The target is a DUF2019 domain-containing protein from Actinomycetes.

Target sequence: MTSSVPPDVPALIERYEALAVAWDTEAVAKRANKIFDQLHAIALHLRPDAEGRKRLEALLAHPNRGVRLKAAGDCLAWASPAAVSALEELVTPRGRHSLSAETTLQEFRAGRMSVDW

Starting minibinder sequence: MKAKLTVEIKKDDDGDEYLSIEIIDKNGPYTVFSEYEDGTIYKDPIKTDPEALERFLELAEKAVKELN

Predicted complex (target, then binder):
């Protein structure tokens, strides 16, 4: 960890987790999208860093389904097998995020999902 | 599990109206889609692609049919 503090990897993961919980509980799309943008920016920072990728993958075991879904989506940027497994687990039971997990898997497996944005 | 698909017009804290599609099952309601008059939807790499969004909505309809 070097140049840019406070955004070292542990701090970024802590912030990501908190934002993902907030994103999961936000019922209004406009507000959720503002949180989503912050999560995306953190994911972009973590994506090229080996520790960052490892720490994002640790969130795939998070007790909150929304955190698992969001982290899985971000970990697909490097085709994470753990992310695919996490998405498969989220497809059932039907409930929060199960449909998003299913469609994410379908789009990713079909090669239709952009992962470089 | 039994589920219902509901469509409602709701207002956010700023008074802006939006369409909300929810599934209601034994665990309570959860939102699967929201759209404002200006076209704003939940951001998601999948849902911002119109063809992928269409496939998602078809999946939602199928899920409700399977449970009803």
């Amino acid at each position: 960890m070097t140049s840019s503090v406070p955004p070292d990897v542990p701090a970024l993961i802590e912030r990501y987790e908190a934002l993902a919980v907030a994103w999961d509980t936000e019922a209004v799309a406009k507000r959720a999208n503002k949180i989503f943008d912050q999560l995306h920016a953190i994911a972009l920072h973590l994506r090229p860093d080996a520790e960052g990728r490892k720490r994002l993958e640790a969130l795939l075991a998070h007790p909150n389904r929304g955190v698992r879904l969001k982290a899985a989506g971000d970990c697909l940027a490097w085709a994470s097998p753990a992310a695919v497994s996490a998405l498969e687990e989220l497809v059932t039971p039907r409930g929060r995020h199960s449909l998003s997990a299913e469609t994410t898997l379908q789009e990713f497996r079909a090669g239709r999902m952009s992962v470089d944005w | 599990m039994k589920a219902k698909l509901t469509v409602e017009i709701k207002k956010d804290d700023d008074g802006d109206e939006y369409l909300s599609i929810e599934i209601i099952d034994k665990n309570g309601p959860y939102t699967v889609f929201s759209e404002y008059e200006d076209g704003t939807i939940y951001k998601d790499p999948i849902k911002t692609d119109p063809e992928a969004l269409e496939r998602f909505l078809e999946l939602a309809e199928k899920a409700v049919k399977e449970l009803n």

All structures and binding effects described here are computed predictions, and it would take experiments to confirm them.

## Step 1: Tyr18, Asp25, Tyr30 and Arg55

The first step combined p.Tyr18Gln, p.Asp25Glu, p.Tyr30Gln and p.Arg55Lys. Binder Tyr18 had no steady contact, Asp25 grazed target Arg94 and Gly95, and Tyr30 lay against target Gly95 and Arg96. Binder Arg55 formed a salt bridge with target Glu107 and rested against the like-charged Arg112.

Predicted affinity fell sharply, so the starting sequence remained the working design. The variant had no reliable pose, and the loss could not be traced to one replacement.

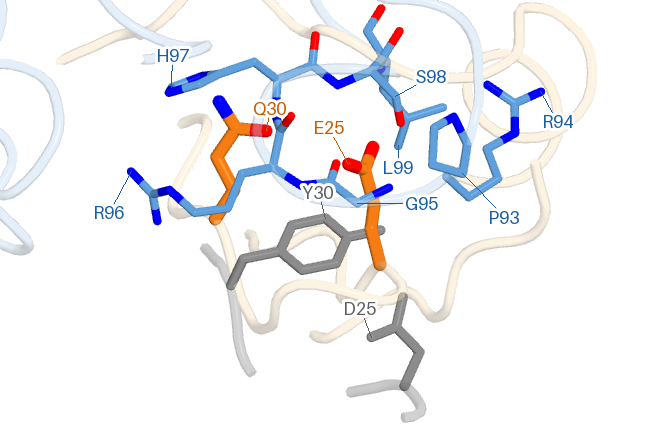
Replacements p.Tyr30Gln and p.Asp25Glu, overlaid on the earlier pose near target Arg94, Gly95 and Arg96, with old side chains gray, new ones orange and target residues blue. The close-ups each come from a single predicted structure, whose polar contacts are dashed; the text counts only contacts that most of the models share.

## Step 2: Leu59 and Glu66

Both p.Leu59Ile and p.Glu66Gly lay in the binder's helix, where Leu59 packed against target Leu99, Glu102 and Thr103, and Glu66 brushed target Arg94.

Predicted binding was weaker, and the pair was dropped. The model could not place the variant confidently. Glycine and β-branched isoleucine both favor helices less than the residues they replaced, which may have contributed.

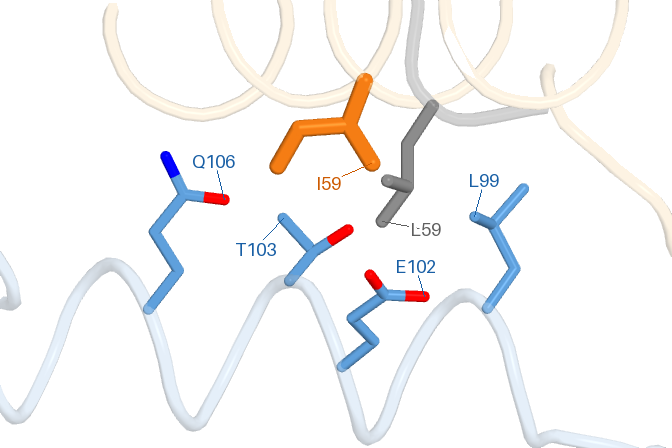
Replacement p.Leu59Ile beside target Leu99, Glu102, Thr103 and Gln106.

## Step 3: Tyr30, Ser34, Lys43 and Ala52

Next came p.Tyr30Glu, p.Ser34Thr, p.Lys43Ile and p.Ala52Asp. Binder Tyr30 covered target Gly95 and Arg96, while Ser34 and Ala52 only skimmed target Ala29 and Glu107, respectively. Binder Lys43 hydrogen-bonded through its backbone to target Asn33, packed against Asn33, Phe36 and Asp37, and formed a salt bridge with Asp37.

The predicted effect was negative, and none was kept. No dependable pose emerged, but isoleucine could not have supplied the salt bridge, and Asp52 may have been repelled by target Glu107.

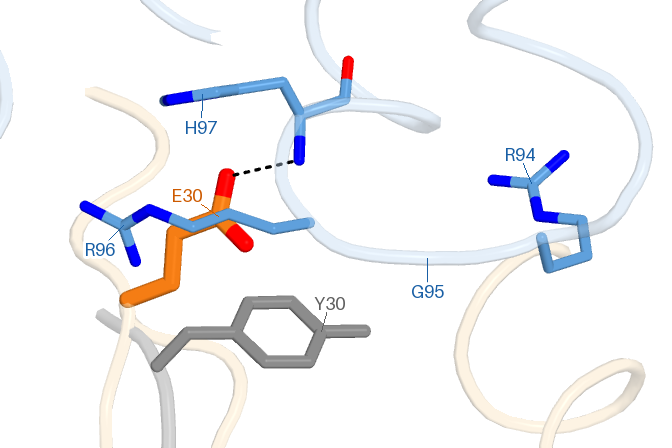
Replacement p.Tyr30Glu near target Arg94, Gly95, Arg96 and His97.

## Step 4: Ile41 and Phe56

This step paired p.Ile41Phe with p.Phe56Lys. The backbone of binder Ile41 hydrogen-bonded to target Asn33, and Phe56 sat on target Leu99 and Thr103.

The modelled interface improved, and this became the working design. Both positions kept their contacts, lysine presumably packing through its aliphatic stem. Binder Val32 gained target Leu99, Asp44 hydrogen-bonded to target Ser100, and Pro45 exchanged target Trp117 for Leu69, while Lys43 lost its packing on target Asp37 but kept the salt bridge. The binder may have seated better, though neither replacement could be credited alone.

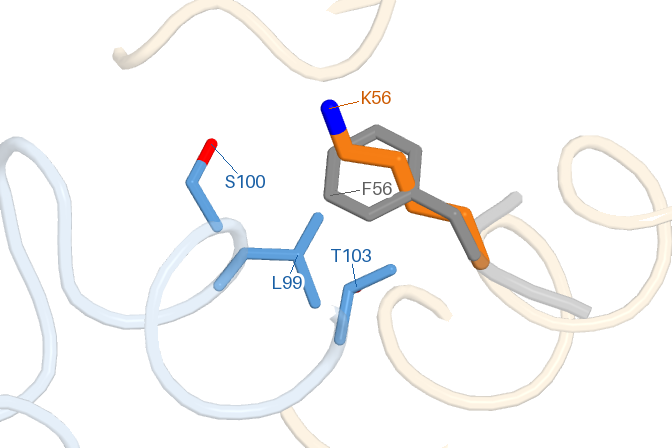
Replacement p.Phe56Lys beside target Leu99, Ser100 and Thr103.

## Step 5: Glu66

The single replacement p.Glu66Asp shortened a binder side chain that by now formed a salt bridge with target Arg94.

Predicted affinity was essentially unchanged, and Glu66 stayed. Aspartate made no steady contact, so the salt bridge was apparently worth little, as is common for exposed ion pairs.

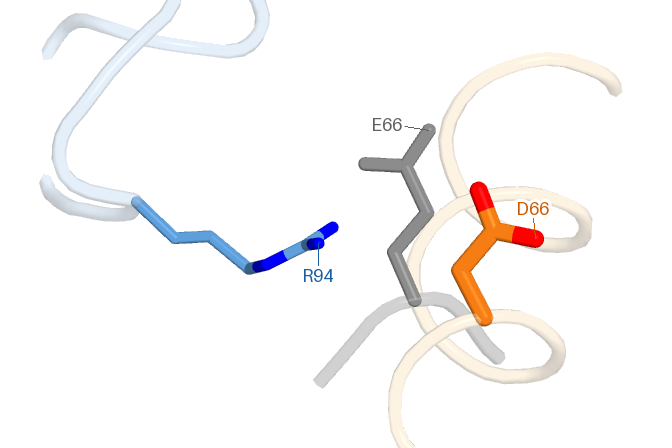
Replacement p.Glu66Asp near target Arg94.

## Step 6: Phe41 and Lys47

Two binder loop residues changed, through p.Phe41Val and p.Lys47Glu. Phe41 held the backbone hydrogen bond to target Asn33, and Lys47 lay against target Trp117.

The modelled interface deteriorated, leaving the working design as it was. Val41 preserved the hydrogen bond and binder Ile46 gained target Thr103, but Glu47 hardly reached the tryptophan. Position 47 was the likelier cause, since a carboxylate suits an aromatic face less well than lysine does.

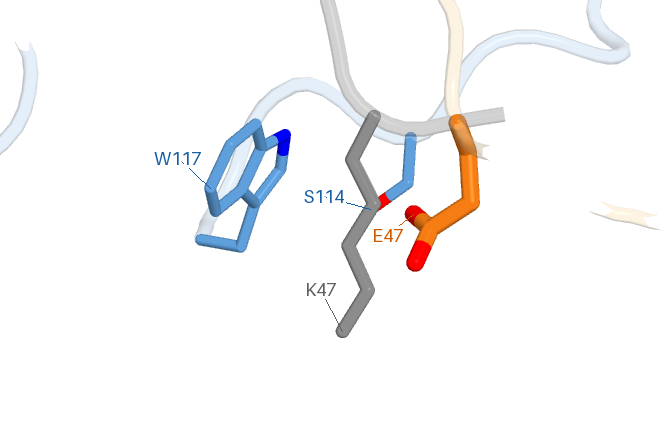
Replacement p.Lys47Glu near target Ser114 and Trp117.

## Step 7: Tyr30, Arg55 and Lys62

Here the replacements were p.Tyr30Trp, p.Arg55Phe and p.Lys62Pro. Binder Tyr30 rested on target Gly95 and Arg96, Arg55 paired with target Glu107 beside Arg112, and Lys62 grazed target Glu102.

Predicted binding was much weaker, and all were discarded. With no trustworthy pose to inspect, plausible causes included a helix disrupted by proline and the removal of the charge that paired with target Glu107.

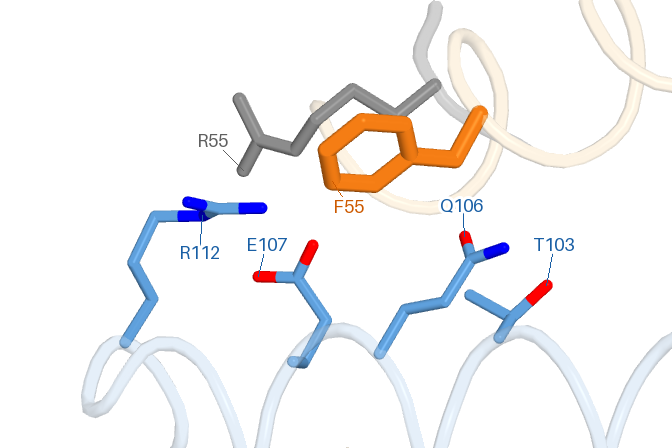
Replacement p.Arg55Phe near target Thr103, Gln106, Glu107 and Arg112.

## Step 8: Tyr30, Tyr42, Lys43 and Asp44

This variant carried p.Tyr30Met, p.Tyr42Glu, p.Lys43Arg and p.Asp44Arg. Besides the contact of binder Tyr30 with target Gly95 and Arg96, these involved a run of loop residues: Tyr42 on target Ala29 and Ala32, Lys43 on target Asn33, Phe36 and Asp37, and Asp44 bonded to target Ser100.

The predicted effect was strongly negative, and the working design stood. The binder's placement was uncertain. Changing three consecutive interface residues, with one charge reversed, may have unsettled the loop.

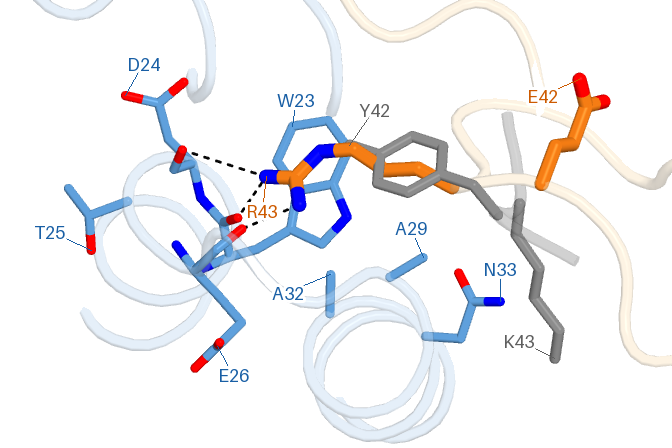
Replacements p.Lys43Arg and p.Tyr42Glu near target Trp23, Glu26, Ala29, Ala32 and Asn33.

## Step 9: Arg55 and Leu67

In the binder's helix, p.Arg55Ser altered the residue contacting target Glu107 and Arg112, and p.Leu67Gln the one leaning on target Arg94.

Predicted affinity fell, and neither was retained. Ser55 offered target Glu107 a hydrogen bond in place of the salt bridge, and Gln67 made no steady contact. Binder Lys47 also lost target Trp117, and Glu66 its salt bridge. Relieving the like-charge pairing with target Arg112 apparently did not make up for these losses.

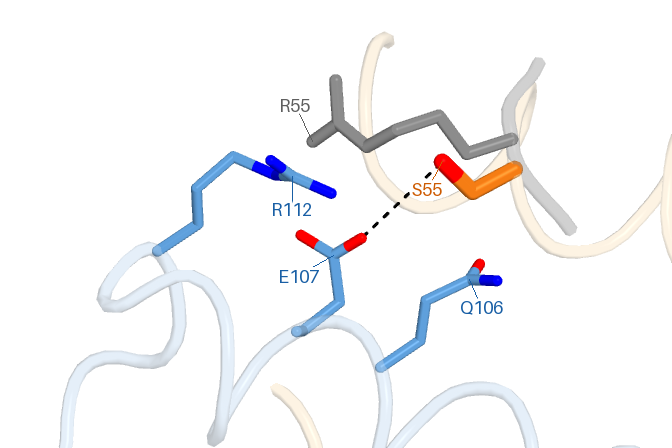
Replacement p.Arg55Ser near target Gln106, Glu107 and Arg112.

## Step 10: Ala63

On its own, p.Ala63Ile enlarged a binder helix residue that packed against target Arg94.

Predicted binding was stronger, and Ile63 joined the working design. It reached target Leu99 as well as Arg94, and binder Leu59 regained contact with Leu99. The extra hydrocarbon probably filled space that alanine had left beside the target's leucine.

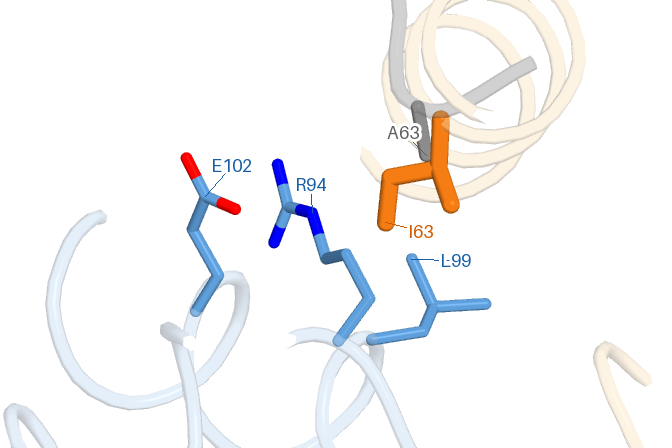
Replacement p.Ala63Ile beside target Arg94, Leu99 and Glu102.

## Step 11: Val32

Another lone replacement, p.Val32Arg, changed a residue in the binder's third strand that also touched target Leu99.

The modelled interface deteriorated, so valine stayed. Arg32 merely brushed target Ala27, and the pose shifted. Binder Phe41 and Lys43 lost their backbone bonds to target Asn33, and Asp13 its salt bridge to target Arg31, while Asp12 and Asp14 paired with target Lys30. A long, charged side chain seemed a poor fit against the leucine, and the new ion pairs did not compensate.

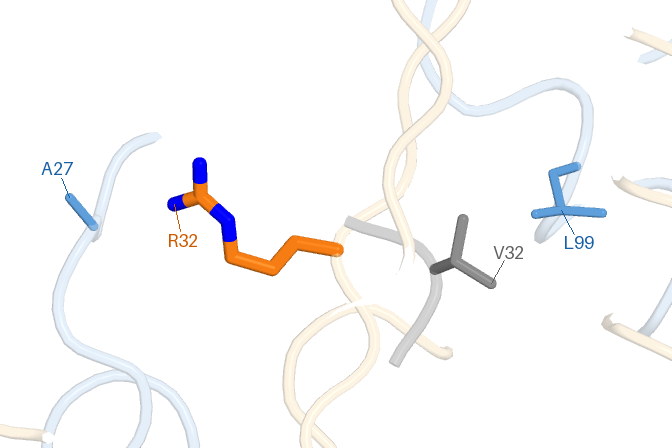
Replacement p.Val32Arg with target Ala27 and Leu99.

## Step 12: Pro29, Thr40, Lys43 and Lys56

This step brought together p.Pro29Tyr, p.Thr40Tyr, p.Lys43Gln and p.Lys56His. Binder Pro29 skimmed target Arg96, and Thr40 target Lys30 and Asn33. Binder Lys43 engaged target Asn33, Phe36 and Asp37, while Lys56 lay on target Leu99 and Thr103.

Predicted affinity dropped steeply, and the set was abandoned. In a shifted pose, the new tyrosines made only glancing contacts, Gln43 had no steady partner, and His56 kept just target Thr103. Binder Val32 also left target Leu99. Weakening the loop's hold and the packing on that leucine together probably explained the loss.

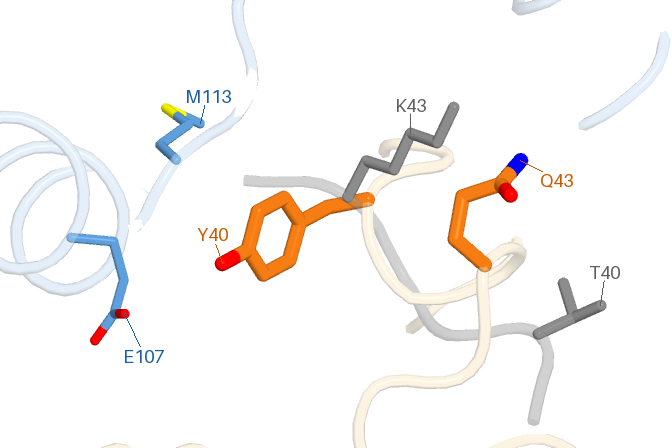
Replacements p.Thr40Tyr and p.Lys43Gln with target Glu107 and Met113, the old binder overlaid on the new pose.

## Step 13: Lys43, Ile46, Arg55 and Leu59

The replacements were p.Lys43Glu, p.Ile46Ser, p.Arg55Lys and p.Leu59Phe. Binder Lys43 and Arg55 formed the salt bridges to target Asp37 and Glu107, Ile46 packed on target Thr103, Thr104 and Glu107, and Leu59 on target Leu99 and Glu102.

Predicted binding weakened greatly, and the working design was kept. No credible pose was found, although Glu43 would have faced another acid and Ser46 would have offered far less nonpolar surface.

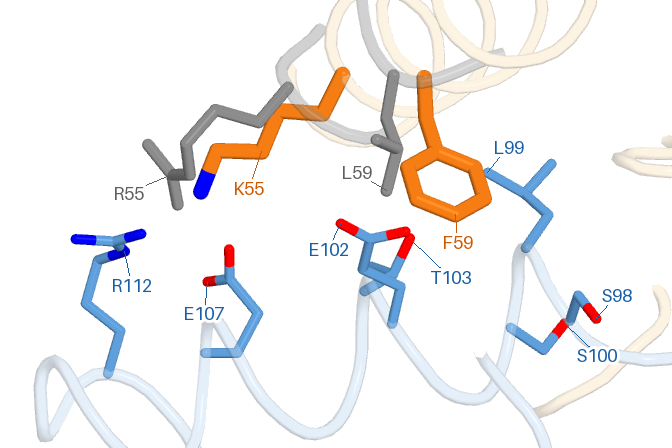
Replacements p.Leu59Phe and p.Arg55Lys, overlaid on the earlier pose near target Leu99, Glu102, Thr103, Glu107 and Arg112.

## Step 14: Ile24 and Lys47

Here p.Ile24Glu accompanied p.Lys47Phe. Binder Ile24 had no steady target contact, and Lys47 now only grazed target Ser114 and Trp117.

The predicted effect was about neutral, and the pair was not adopted. Glu24 also found no partner, but Phe47 packed against target Phe36 and Trp117. That gain may have been offset, as binder Pro45 lost target Leu69, Ile46 lost target Thr104, and Asp49 approached the like-charged target Glu107.

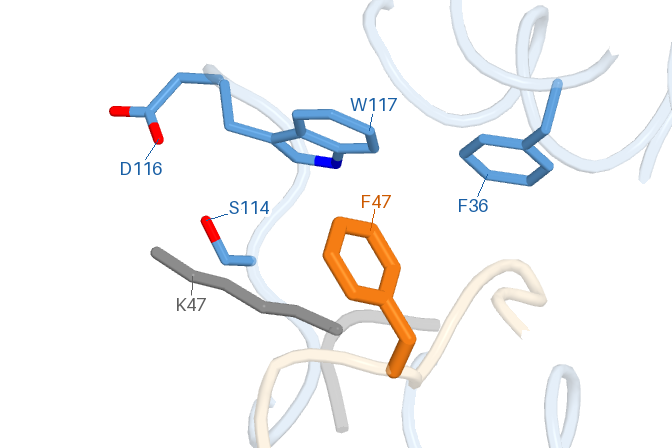
Replacement p.Lys47Phe near target Phe36, Ser114, Asp116 and Trp117.

## Step 15: Asp44

The replacement p.Asp44Ile changed the binder loop residue that hydrogen-bonded to target Ser100.

Predicted affinity declined, so Asp44 remained. Isoleucine packed on target Thr103 instead, and despite new hydrogen bonds elsewhere in the loop, binder Lys43 lost its packing on target Asn33 and Phe36 and its salt bridge to Asp37. The aspartate probably helped hold the loop so that its neighbor could engage.

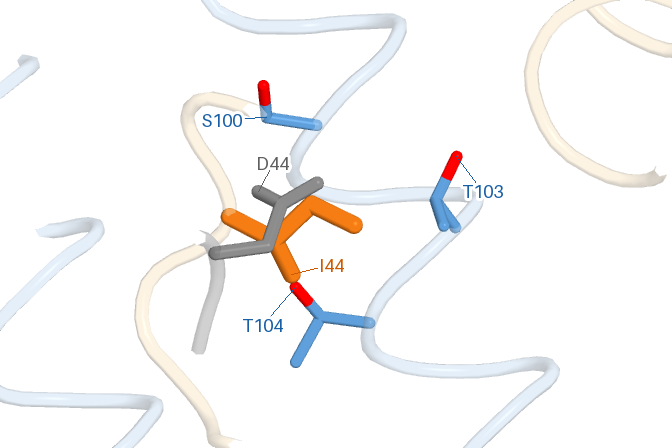
Replacement p.Asp44Ile beside target Ser100, Thr103 and Thr104.

## Step 16: Phe41, Lys47 and Leu53

This combination comprised p.Phe41Val, p.Lys47Phe and p.Leu53Ile. Binder Phe41 bonded through its backbone to target Asn33, Lys47 brushed target Ser114 and Trp117, and Leu53 had no steady contact.

The modelled interface improved, and all three entered the working design. Val41 kept the bond, Ile53 stayed clear of the target, and Phe47 again met target Phe36 and Trp117. This time binder Pro45 gained target Gly73 and Thr104, though Asp49 again neared target Glu107. Since Phe47 had brought no net gain in step 14, the benefit probably depended on the combination.

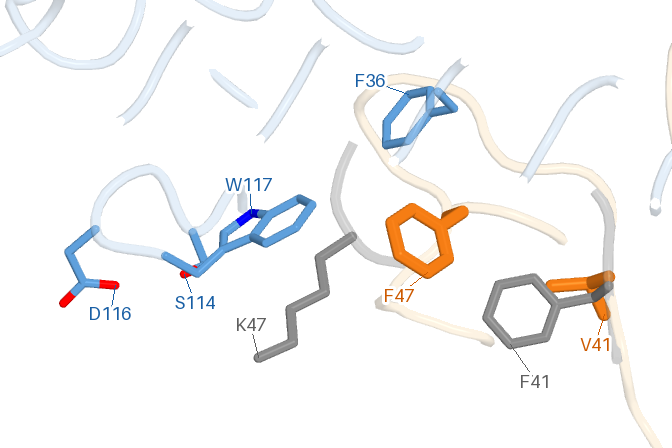
Replacements p.Lys47Phe and p.Phe41Val, with target Phe36, Ser114, Asp116 and Trp117.

## Step 17: Ile24, Thr31, Tyr42 and Glu54

The variant contained p.Ile24Glu, p.Thr31Ser, p.Tyr42Ala and p.Glu54Lys. Binder Tyr42 packed against target Ala29 and Ala32, Thr31 skimmed target Ala27, and the other two had no steady contact.

Predicted affinity rose, and the whole set was carried forward. Ala42 only grazed target Ala29 and Asn33, and the other new residues had no steady partners. Binder Asp12 gained target Val28, Asp14 took over the salt bridge to target Arg31 from Asp13, and Tyr30 traded target Arg96 for Arg94. These contacts did not clearly explain the gain.

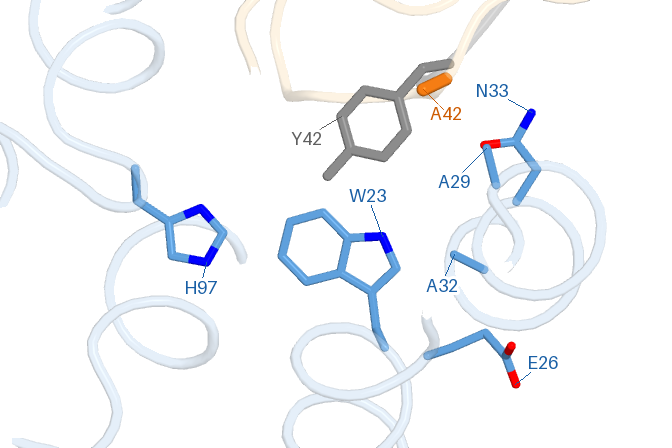
Replacement p.Tyr42Ala near target Trp23, Glu26, Ala29, Ala32 and Asn33.

## Step 18: Tyr30, Val41 and Lys43

This step joined p.Tyr30Gln, p.Val41Ala and p.Lys43Glu. Binder Tyr30 lay on target Arg94 and Gly95. Binder Val41 and Lys43 made backbone bonds to target Asn33, with Lys43 also packing on Asn33 and Phe36 and pairing with Asp37.

Predicted binding was far weaker, and the variant was set aside. Both backbone bonds survived, and Glu43 kept the packing but not the salt bridge. Gln30 moved to target Arg96 and the His97 backbone. Charge reversal beside target Asp37 was a likely contributor, though it was not tested alone.

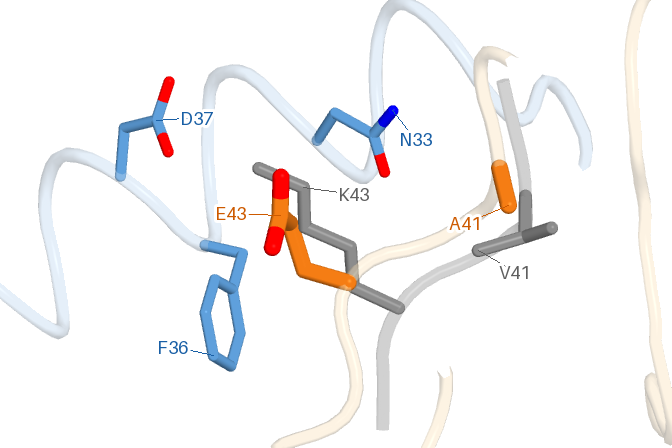
Replacements p.Lys43Glu and p.Val41Ala beside target Asn33, Phe36 and Asp37.

## The final design and the target's preferences

The best design came from step 17 and incorporated the gains of steps 4, 10 and 16. Its modelled interface was confident, and its predicted binding was much stronger than at the start.

Final sequence: MKAKLTVEIKKDDDGDEYLSIEIEDKNGPYSVFSEYEDGTVAKDPIFTDPEAIKRKLELAEKIVKELN

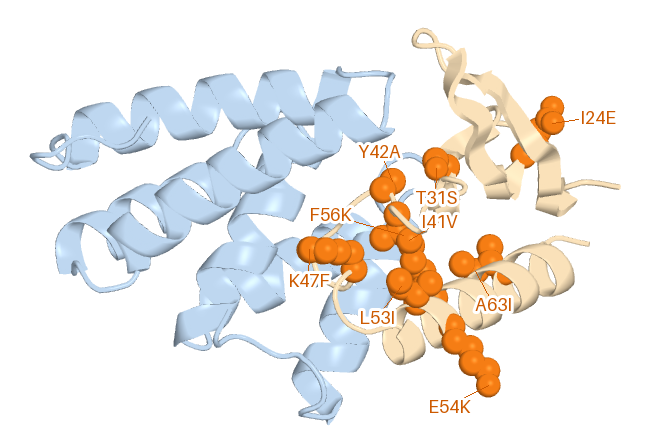
The final complex, with the target pale blue, the binder pale orange and side chains that differ from the start as orange spheres.

The predictions favored nonpolar packing around target Leu99 and Arg94, supplied by binder Val32, Leu59, Ile63 and the stem of Lys56. Single replacements gave the clearest evidence: isoleucine was preferred to alanine at 63, and valine to arginine at 32.

In the binder's loop, they favored backbone bonds from positions 41 and 43 to target Asn33, lysine at 43 facing target Asp37, and aspartate at 44 for target Ser100. Binder Pro45 and Ile46 added packing around target Thr104, and Phe47 suited target Phe36 and Trp117 in the right combination. Every variant that replaced binder Tyr30, Lys43, Arg55 or Leu59 fared worse, which argued for keeping them, although none was changed alone. Binder Tyr42 and the Glu66 salt bridge appeared dispensable.

The changes to avoid, on these predictions, were a bulky charge at binder position 32, a hydrophobic replacement at 44 and, less certainly, acids at 43 or 47 and proline or glycine in the helix.